The starting design was a 126-residue nanobody (VHH) that sat with all three CDR loops against a largely helical surface of a beta-lactamase from Campylobacterota. The structures and binding effects described here were predicted by computation, not measured.

Target sequence, possibly one domain of the protein: MIQKAVDMFEKDRYEEALPIFKQLAKDGNAEAMYYLGMMYYEGWGVEKDEKAAVEWWKKANRRGSLDAKYMLQIICATSSVFARE

Starting nanobody: EVQLVESGGGVVQPGGSLRLSCAASGFSLKVFIMYWYRQAAGIERELIASIFPTGIILYVDSVKGRFTISRDNSENTMYLQMNSLRAEDTGLYYCAKLISSSDGGGSDDLIDLLVWGQGTLVTVSS

Predicted starting complex, target first:
Amino acid sequence: MIQKAVDMFEKDRYEEALPIFKQLAKDGNAEAMYYLGMMYYEGWGVEKDEKAAVEWWKKANRRGSLDAKYMLQIICATSSVFARE
Amino acid sequence: EVQLVESGGGVVQPGGSLRLSCAASGFSLKVFIMYWYRQAAGIERELIASIFPTGIILYVDSVKGRFTISRDNSENTMYLQMNSLRAEDTGLYYCAKLISSSDGGGSDDLIDLLVWGQGTLVTVSS
């Protein structure tokens, strides 16, 4: 259940929350995919990796995450990653 | 369960200040895009400010320079500092967050895709 991972995450227990979010994402949970995107973007519980963050947000967006959609739009406007053809 | 609870509204004179709070539960506030809306009597709710997890903040022109949005991640709370208040700022103020996953519903309007608090009333006496 995602609430358990969110509760850990809110207490900065990122390394404990990470495997739970990964399993939920594997099961198709778009919100978990979105959290993983944020974790890679900020480096919370993992080494910061903007490309991995974008890939997780693309997956979340395909599953209906509106936050992922808008994050991709704002990142595109401010990052050369999307400016390359 | 996602919940948003606004507080800090009240009665102030023109030129006065208020700070509104939005206490969040069921999600980590620092992770998601957050919004402030307001609604005057007889008018539809209007977006006044948004904050992205990246730190990007957008304000509508009518509040720029007077209102400041911020977060306290340790309290899972968002704030709206309102300065130089005017009579036209009177209304019910809401914080809001996007629904976790769109299930359709046939609307492209942001206002239809949000989870809302109950609102906090701000009255600026003329």
């Amino acid at each position: 259940m995602i609430q358990k991972a969110v509760d850990m995450f809110e207490k900065d227990r990122y390394e404990e929350a990470l495997p739970i979010f990964k399993q939920l994402a594997k099961d198709g949970n778009a919100e978990a995919m979105y959290y993983l995107g944020m974790m890679y973007y900020e480096g919370w519980g993992v080494e910061k990796d903007e490309k991995a963050a974008v890939e997780w947000w693309k997956k979340a967006n395909r599953r209906g995450s509106l936050d992922a959609k808008y994050m991709l739009q704002i990142i595109c406007a401010t990052s050369s990653v999307f400016a390359r053809e | 369960e996602v919940q948003l609870v606004e507080s800090g509204g009240g009665v102030v004179q023109p030129g006065g200040s208020l700070r509104l709070s939005c206490a969040a539960s069921g999600f980590s506030l620092k992770v998601f895009i957050m919004y402030w809306y307001r609604q005057a009597a007889g008018i539809e709710r209007e977006l006044i400010a948004s904050i992205f997890p990246t730190g990007i903040i957008l304000y509508v022109d009518s509040v720029k320079g007077r209102f400041t949005i911020s977060r306290d991640n340790s309290e899972n709370t968002m704030y709206l500092q309102m300065n130089s208040l005017r009579a036209e700022d009177t209304g019910l103020y809401y914080c809001a967050k996007l629904i976790s996953s769109s299930d359709g519903g046939g609307s492209d309007d942001l206002i239809d895709l949000l989870v809302w608090g109950q609102g906090t009333l701000v009255t600026v006496s003329s």

Residues are numbered sequentially along each chain, not by an antibody scheme. In CDR1, V31 and F32 lay against the target's Y34 and Y35, while K30 formed a salt bridge with target D12. In CDR2, P53 rested on the target's M38 and M71, with its loop neighbours covering target Y41, Y70 and I74. CDR3 gathered L98, I99, S102 and L113 around the target's L66. Each mutant was made from, and compared with, the best design so far, called the template.

## S28H+P53L

The binder's S28 lay against target F9 and made backbone hydrogen bonds to E10 and Y35, while P53 touched the target's two methionines, M38 and M71. Replacing both was expected to hurt greatly, and the template stayed. The mutant could not be placed reliably on the target, so no contacts explain the loss. Either larger side chain may have crowded the interface.

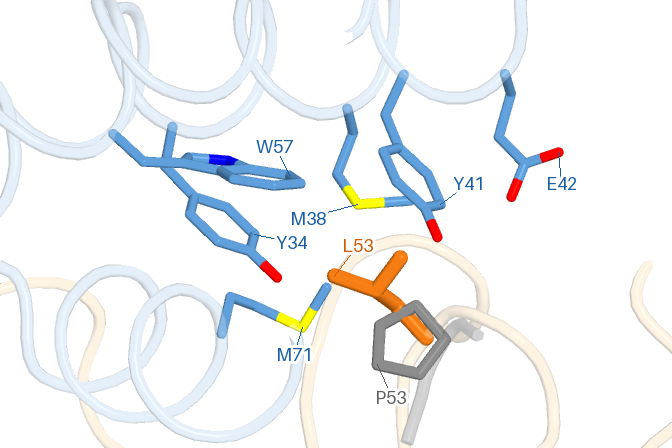
P53L laid onto the earlier design's pose, with the old side chain gray, the new one orange and target residues, including M38 and M71, blue. Only one of the repeated predictions is pictured each time, with dashes for its possible hydrogen bonds; the text goes by what most predictions agree on, which may be fewer bonds.

## K30M+P53A

Besides pairing with target D12, K30 hydrogen-bonded to the target's Y14 and leaned on its F9 and W44. P53 sat on target M38 and M71. These mutations were expected to hurt badly and were dropped. No dependable bound arrangement emerged. Methionine cannot form a salt bridge, and alanine lacks proline's backbone restraint, so either could have been responsible.

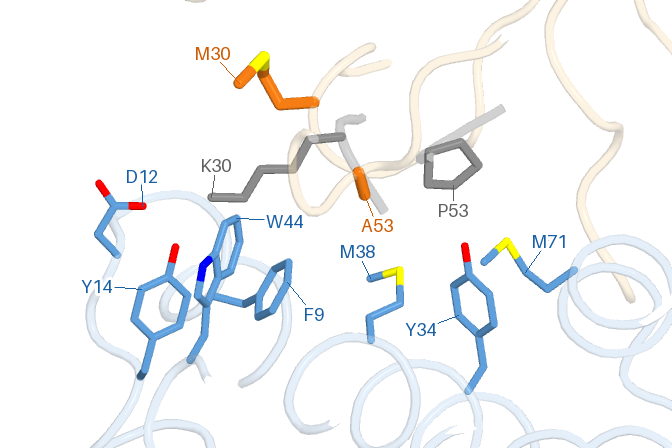
K30M+P53A among target residues including D12, Y14, M38 and M71.

## F27N

F27 in CDR1 only grazed the target's V6, E10 and Y35. Asparagine here was expected to make little difference and was not kept. N27 hydrogen-bonded to target Q3, and binder I33 and L110 gained contacts while S28 and F32 lost some. The gains and losses may have cancelled.

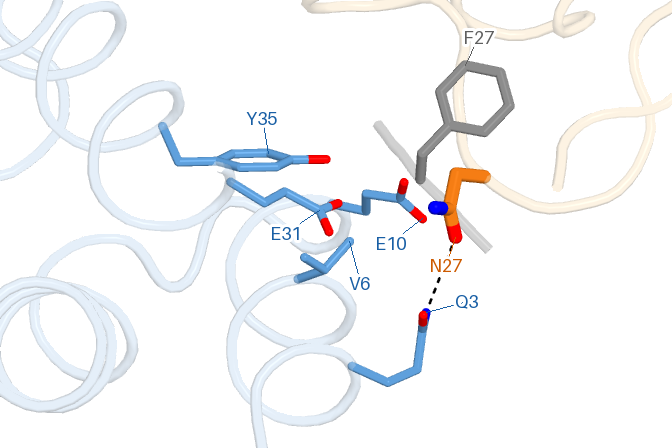
F27N near target Q3, V6, E10 and Y35.

## T54I

T54 in CDR2 rested against the target's Y41. The change to isoleucine was expected to help, and this mutant became the template. I54 kept that contact and also reached target M71 and I75, while binder I33 picked up M71 too. Isoleucine retains threonine's branched shape but is larger and wholly nonpolar, which probably suited this hydrophobic patch.

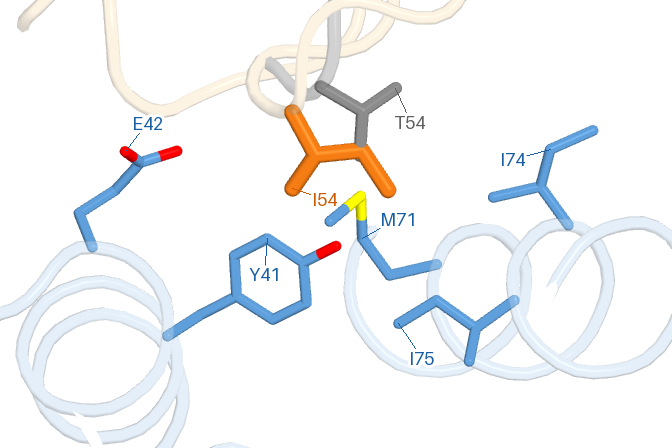
T54I beside target Y41, M71 and I75.

## K30R

The binder's K30 still engaged target D12 and Y14 through its charged tip and lay along F9 and W44. Arginine was expected to help, so K30R joined T54I in the template. R30 preserved the interactions with target D12, Y14 and F9, gave up W44, and added a hydrogen bond to the backbone of F9. Its guanidinium group can serve several acceptors while keeping the positive charge, a likely source of the gain. Elsewhere, binder I33 settled against target D67, and binder L110 against target Y70.

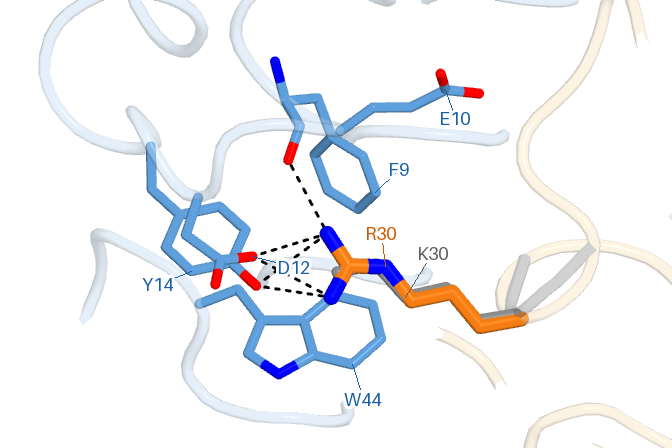
K30R with target F9, D12, Y14 and W44.

## F27Y+P53L

In this template F27 just brushed target E10, and P53 remained on target M38 and M71. Together the mutations were expected to hurt severely, and neither was retained. Y27 hydrogen-bonded to the target's Q3 and touched its V6, while L53 added target Y34 to the methionines. However, binder V31 and F32 lost their packing against Y34, and F32 also lost target Y35. Leucine may have displaced CDR1 from these tyrosines, although its effect was not isolated.

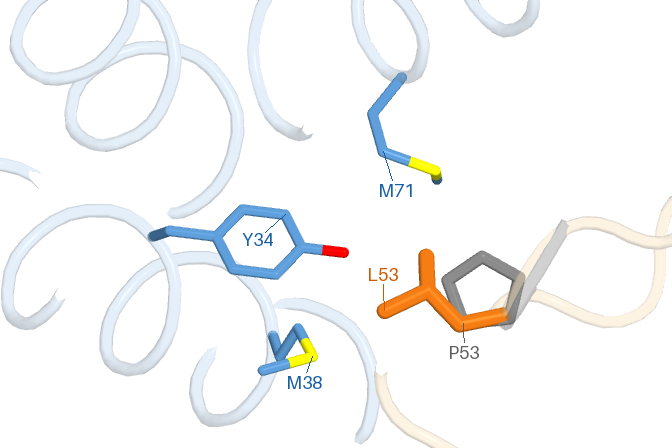
P53L against target Y34, M38 and M71.

## S28R+F52Y

S28 now hydrogen-bonded to target E10 through both backbone and side chain, and F52 lay on target Y70 and I74. This pair was expected to help, and both mutations entered the template. R28 lay against E10 without a salt bridge, and Y52 kept only I74, which binder L58 now touched as well. Binder I33 lost its backbone hydrogen bond and packing with target D67. These contacts do not clearly explain the gain, and neither mutation can be credited alone.

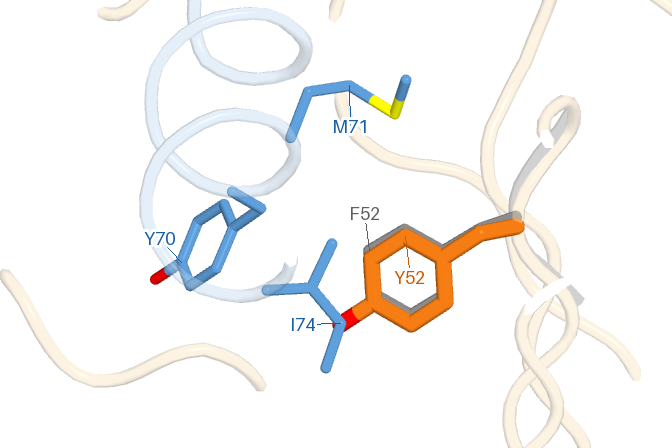
F52Y next to target Y70, M71 and I74.

## S100N

S100 in CDR3 made only glancing contact with the target's G64, S65 and L66. With asparagine, no real change was expected, and the template stood. N100 formed a backbone-to-backbone hydrogen bond with target L66, and the bond from binder I33 to target D67 returned. Such bonds may add little when they merely replace bonds to water.

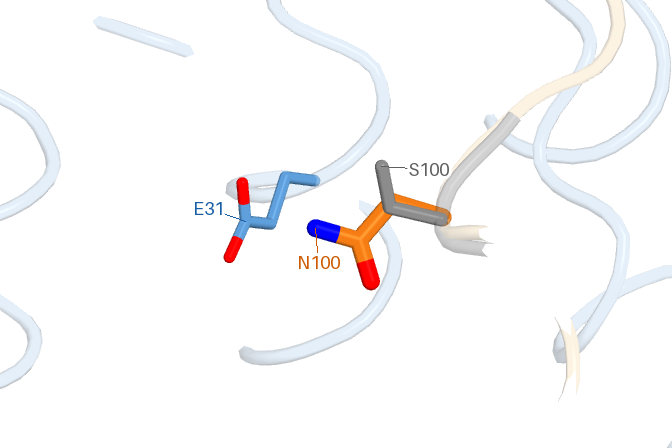
S100N shown with target E31.

## D108L

The binder's D108 lay at the fringe of the site, scarcely meeting target Y70. Leucine was expected neither to help nor to hurt, and was not adopted. L108 found no lasting partner on the target, so its hydrophobic surface presumably had nothing to bury against.

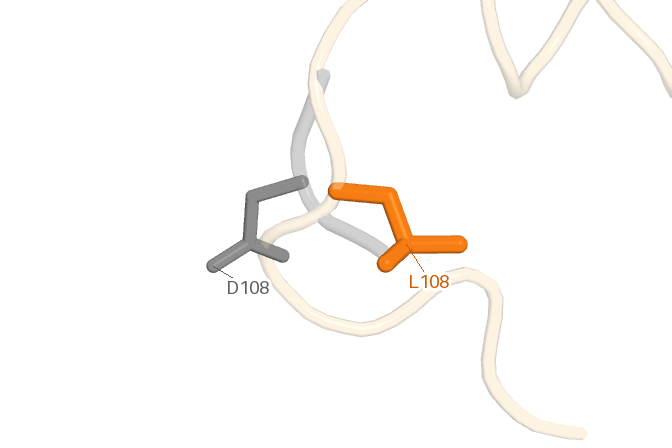
D108L, with no target residue close enough to be drawn.

## S100R

Arginine replaced the binder's S100, which skimmed the target from G64 to L66. The expected effect was negligible, and serine stayed. R100 did form a salt bridge with target E31, but the cost of desolvating the charges and ordering a long side chain may have offset it.

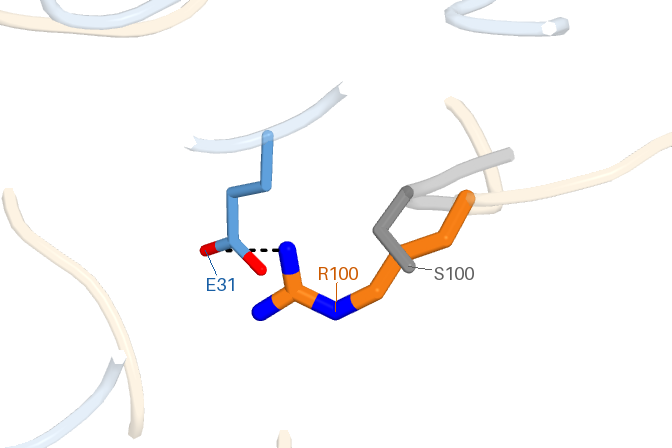
S100R and the target's E31.

## P53H+I56W

Both mutations fell in CDR2, where P53 contacted target M38 and M71 and I56 contacted target I74. The combination was expected to hurt a great deal and was discarded. H53 kept M38 and hydrogen-bonded to target E42 but lost M71, while W56 extended from I74 to target T78. In CDR1, R30, V31 and F32 lost packing against target F9, Y34 and Y35, respectively. Extra bulk at either mutated position may have loosened that neighbouring loop.

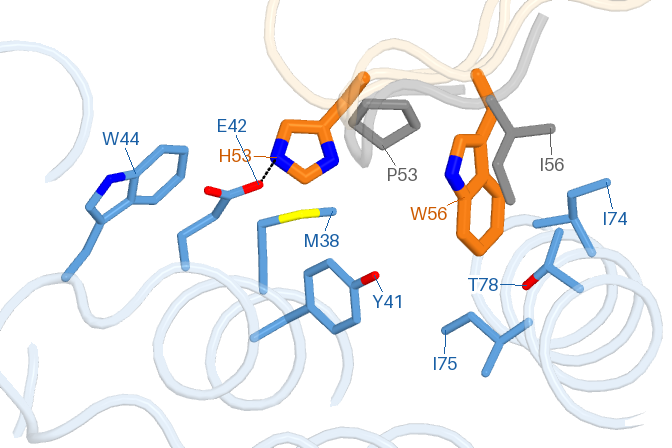
P53H+I56W with target residues including M38, E42, I74 and T78.

## I54W

The binder's I54 lay among target Y41, M71 and I75. Enlarging it to tryptophan was expected to hurt, so isoleucine remained. W54 held those partners and added target W57 and I74, but binder R30 lost its packing on target F9, and binder L58 came off I74. The large ring probably gained its contacts at the expense of the surrounding fit.

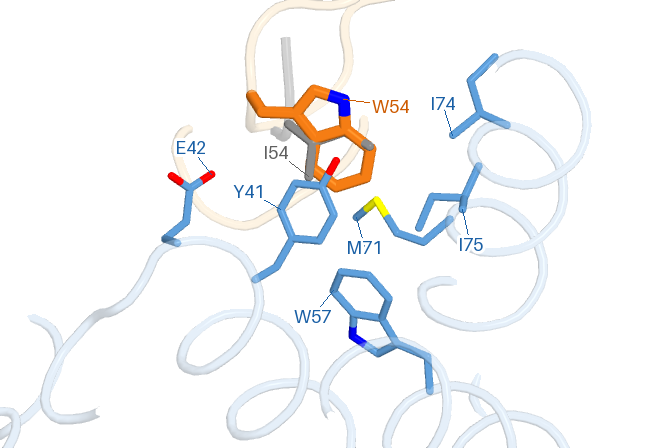
I54W amid target Y41, W57, M71, I74 and I75.

## L113N

L113 was one of the CDR3 residues around the target's L66. Predicted binding was about the same with asparagine, and the template was unchanged. N113 still touched L66, and binder I33 regained its backbone hydrogen bond to target D67. This position apparently did not require a hydrophobic side chain.

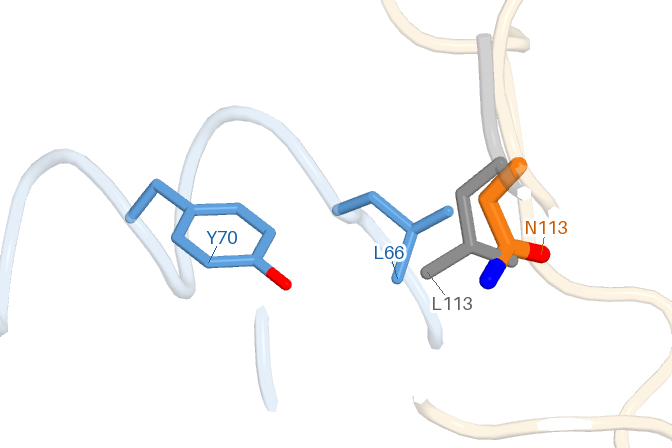
L113N beside target L66 and Y70.

## V31I+P53M

V31 nestled against target F9, Y34 and Y35, with a backbone hydrogen bond to Y34, and P53 covered target M38 and M71. The double mutant was expected to hurt and was set aside. I31 preserved valine's contacts and added M38, whereas M53 only brushed target E42 and M71. Loss of the proline's packing seems the likelier cause, though a contribution from V31I cannot be excluded.

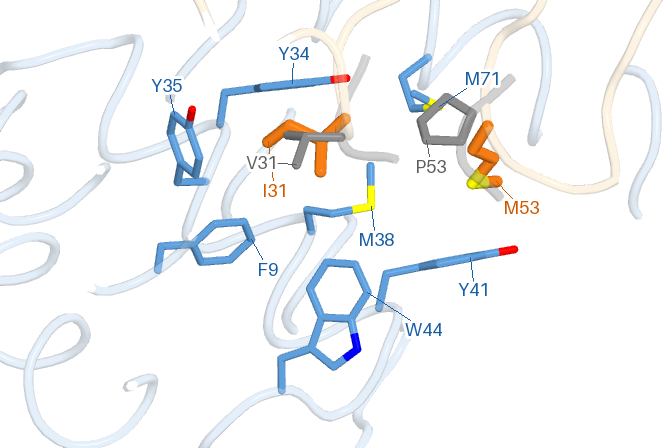
V31I+P53M with target residues including F9, Y34, Y35, M38 and M71.

## S102L

The binder's S102 touched target L66 and shared a backbone-to-backbone hydrogen bond with G64, in a target loop. Little change was expected from leucine, which was not carried forward. L102 retained only faint contact with either residue, suggesting that the serine's interactions had contributed little.

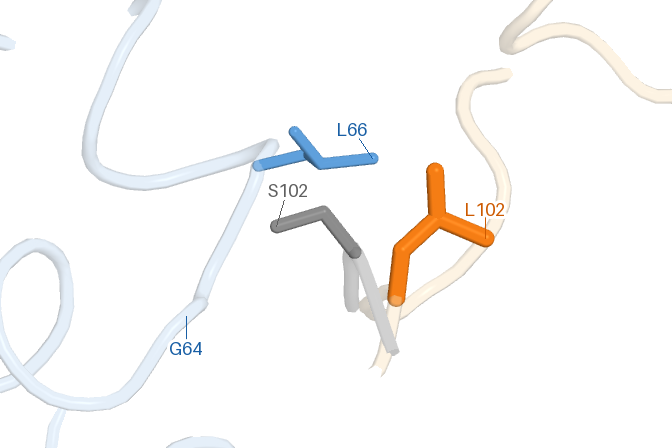
S102L near target G64 and L66.

## S100A

This mutation removed the hydroxyl from binder S100, which lightly touched target G64, S65 and L66. It was expected to be neutral, and the template was kept. A100 grazed the same residues, and the hydrogen bond between binder I33 and target D67 reappeared. With serine, asparagine, arginine and alanine all faring alike, the side chain here seemed unimportant.

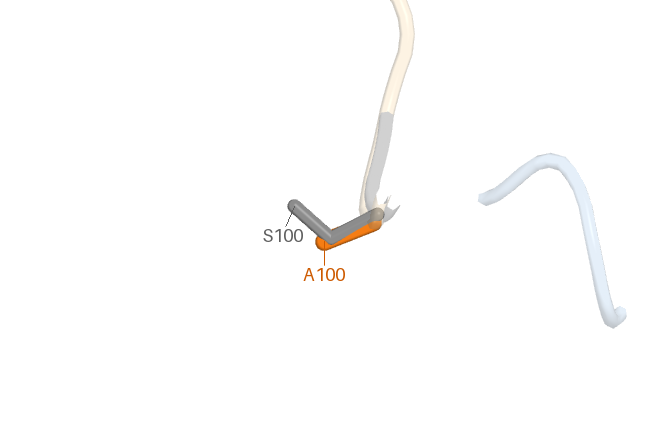
S100A, with no target residue near enough to show.

## L110V

L110 in CDR3 leaned on the target's Y70. Shortening it to valine was expected to leave binding much as it was, so leucine stayed. V110 still reached Y70, and binder I33 again hydrogen-bonded to target D67. A smaller nonpolar group was apparently enough to meet the ring.

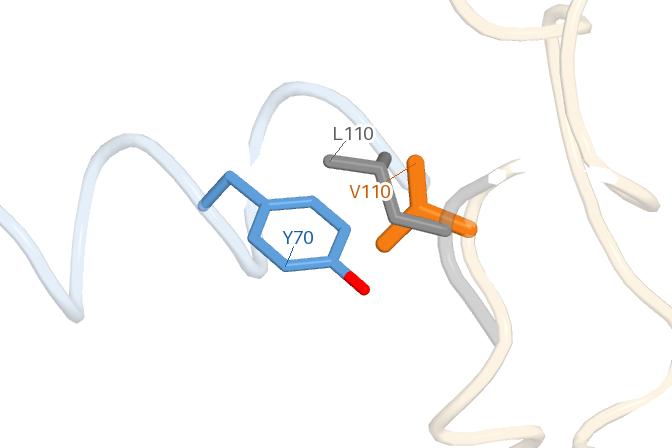
L110V against target Y70.

## L113R

Arginine took the place of binder L113, which rested on target L66. Neither help nor harm was expected, and the mutation was not taken up. R113 kept L66 and hydrogen-bonded to target Y70, but its positive charge came close to the target's K69. The bond from binder I33 to target D67 also returned. Repulsion may have balanced the new bonds, or the position may simply have been tolerant, as asparagine had suggested.

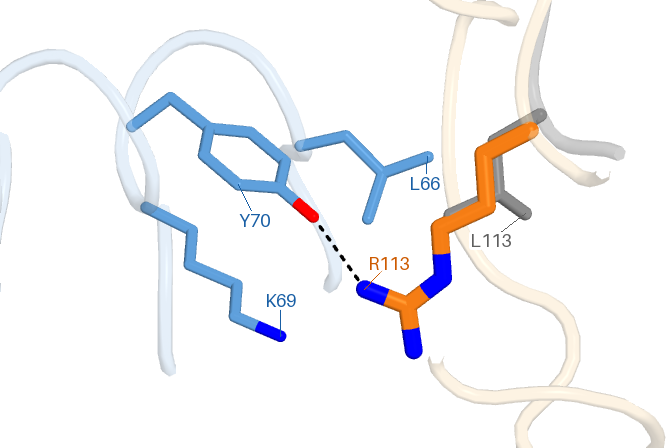
L113R with target L66, K69 and Y70.

## What the target wants

The best design carried S28R+K30R+F52Y+T54I. Together these mutations were expected to help greatly relative to the start, and the interface was predicted with confidence.

Final nanobody: EVQLVESGGGVVQPGGSLRLSCAASGFRLRVFIMYWYRQAAGIERELIASIYPIGIILYVDSVKGRFTISRDNSENTMYLQMNSLRAEDTGLYYCAKLISSSDGGGSDDLIDLLVWGQGTLVTVSS

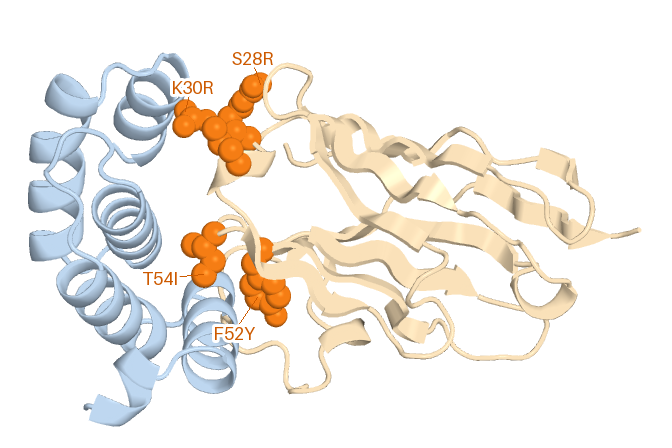
The final complex, with the target pale blue, the binder pale orange and the side chains that differ from the start as orange spheres.

The predictions favored a binder anchored by CDR1 and CDR2. In CDR1, they preferred arginine at position 30, offering charge and hydrogen bonds to the target's D12, Y14 and F9 backbone, with nonpolar V31 and F32 seated on target Y34 and Y35. In CDR2, they favored a compact proline at 53 against target M38 and M71, and a medium-sized hydrophobic residue at 54, where isoleucine outdid both threonine and tryptophan. Binder Y52, I56 and L58 covered target I74, although R28 and Y52 were supported only as a pair.

CDR3 supplied mostly nonpolar cover for target L66 and Y70. Its L98 and I99 were never varied, and the mutations tried at 100, 102, 108, 110 and 113 made little predicted difference.

The predictions argued against bulky additions to CDR2, which gained local contacts while CDR1 lost packing. They also argued for leaving P53 alone: every mutant that replaced it was expected to hurt, though each carried a second mutation. Overall, they favored side chains that added packing or hydrogen bonds at the main contact patches while letting both loops stay seated.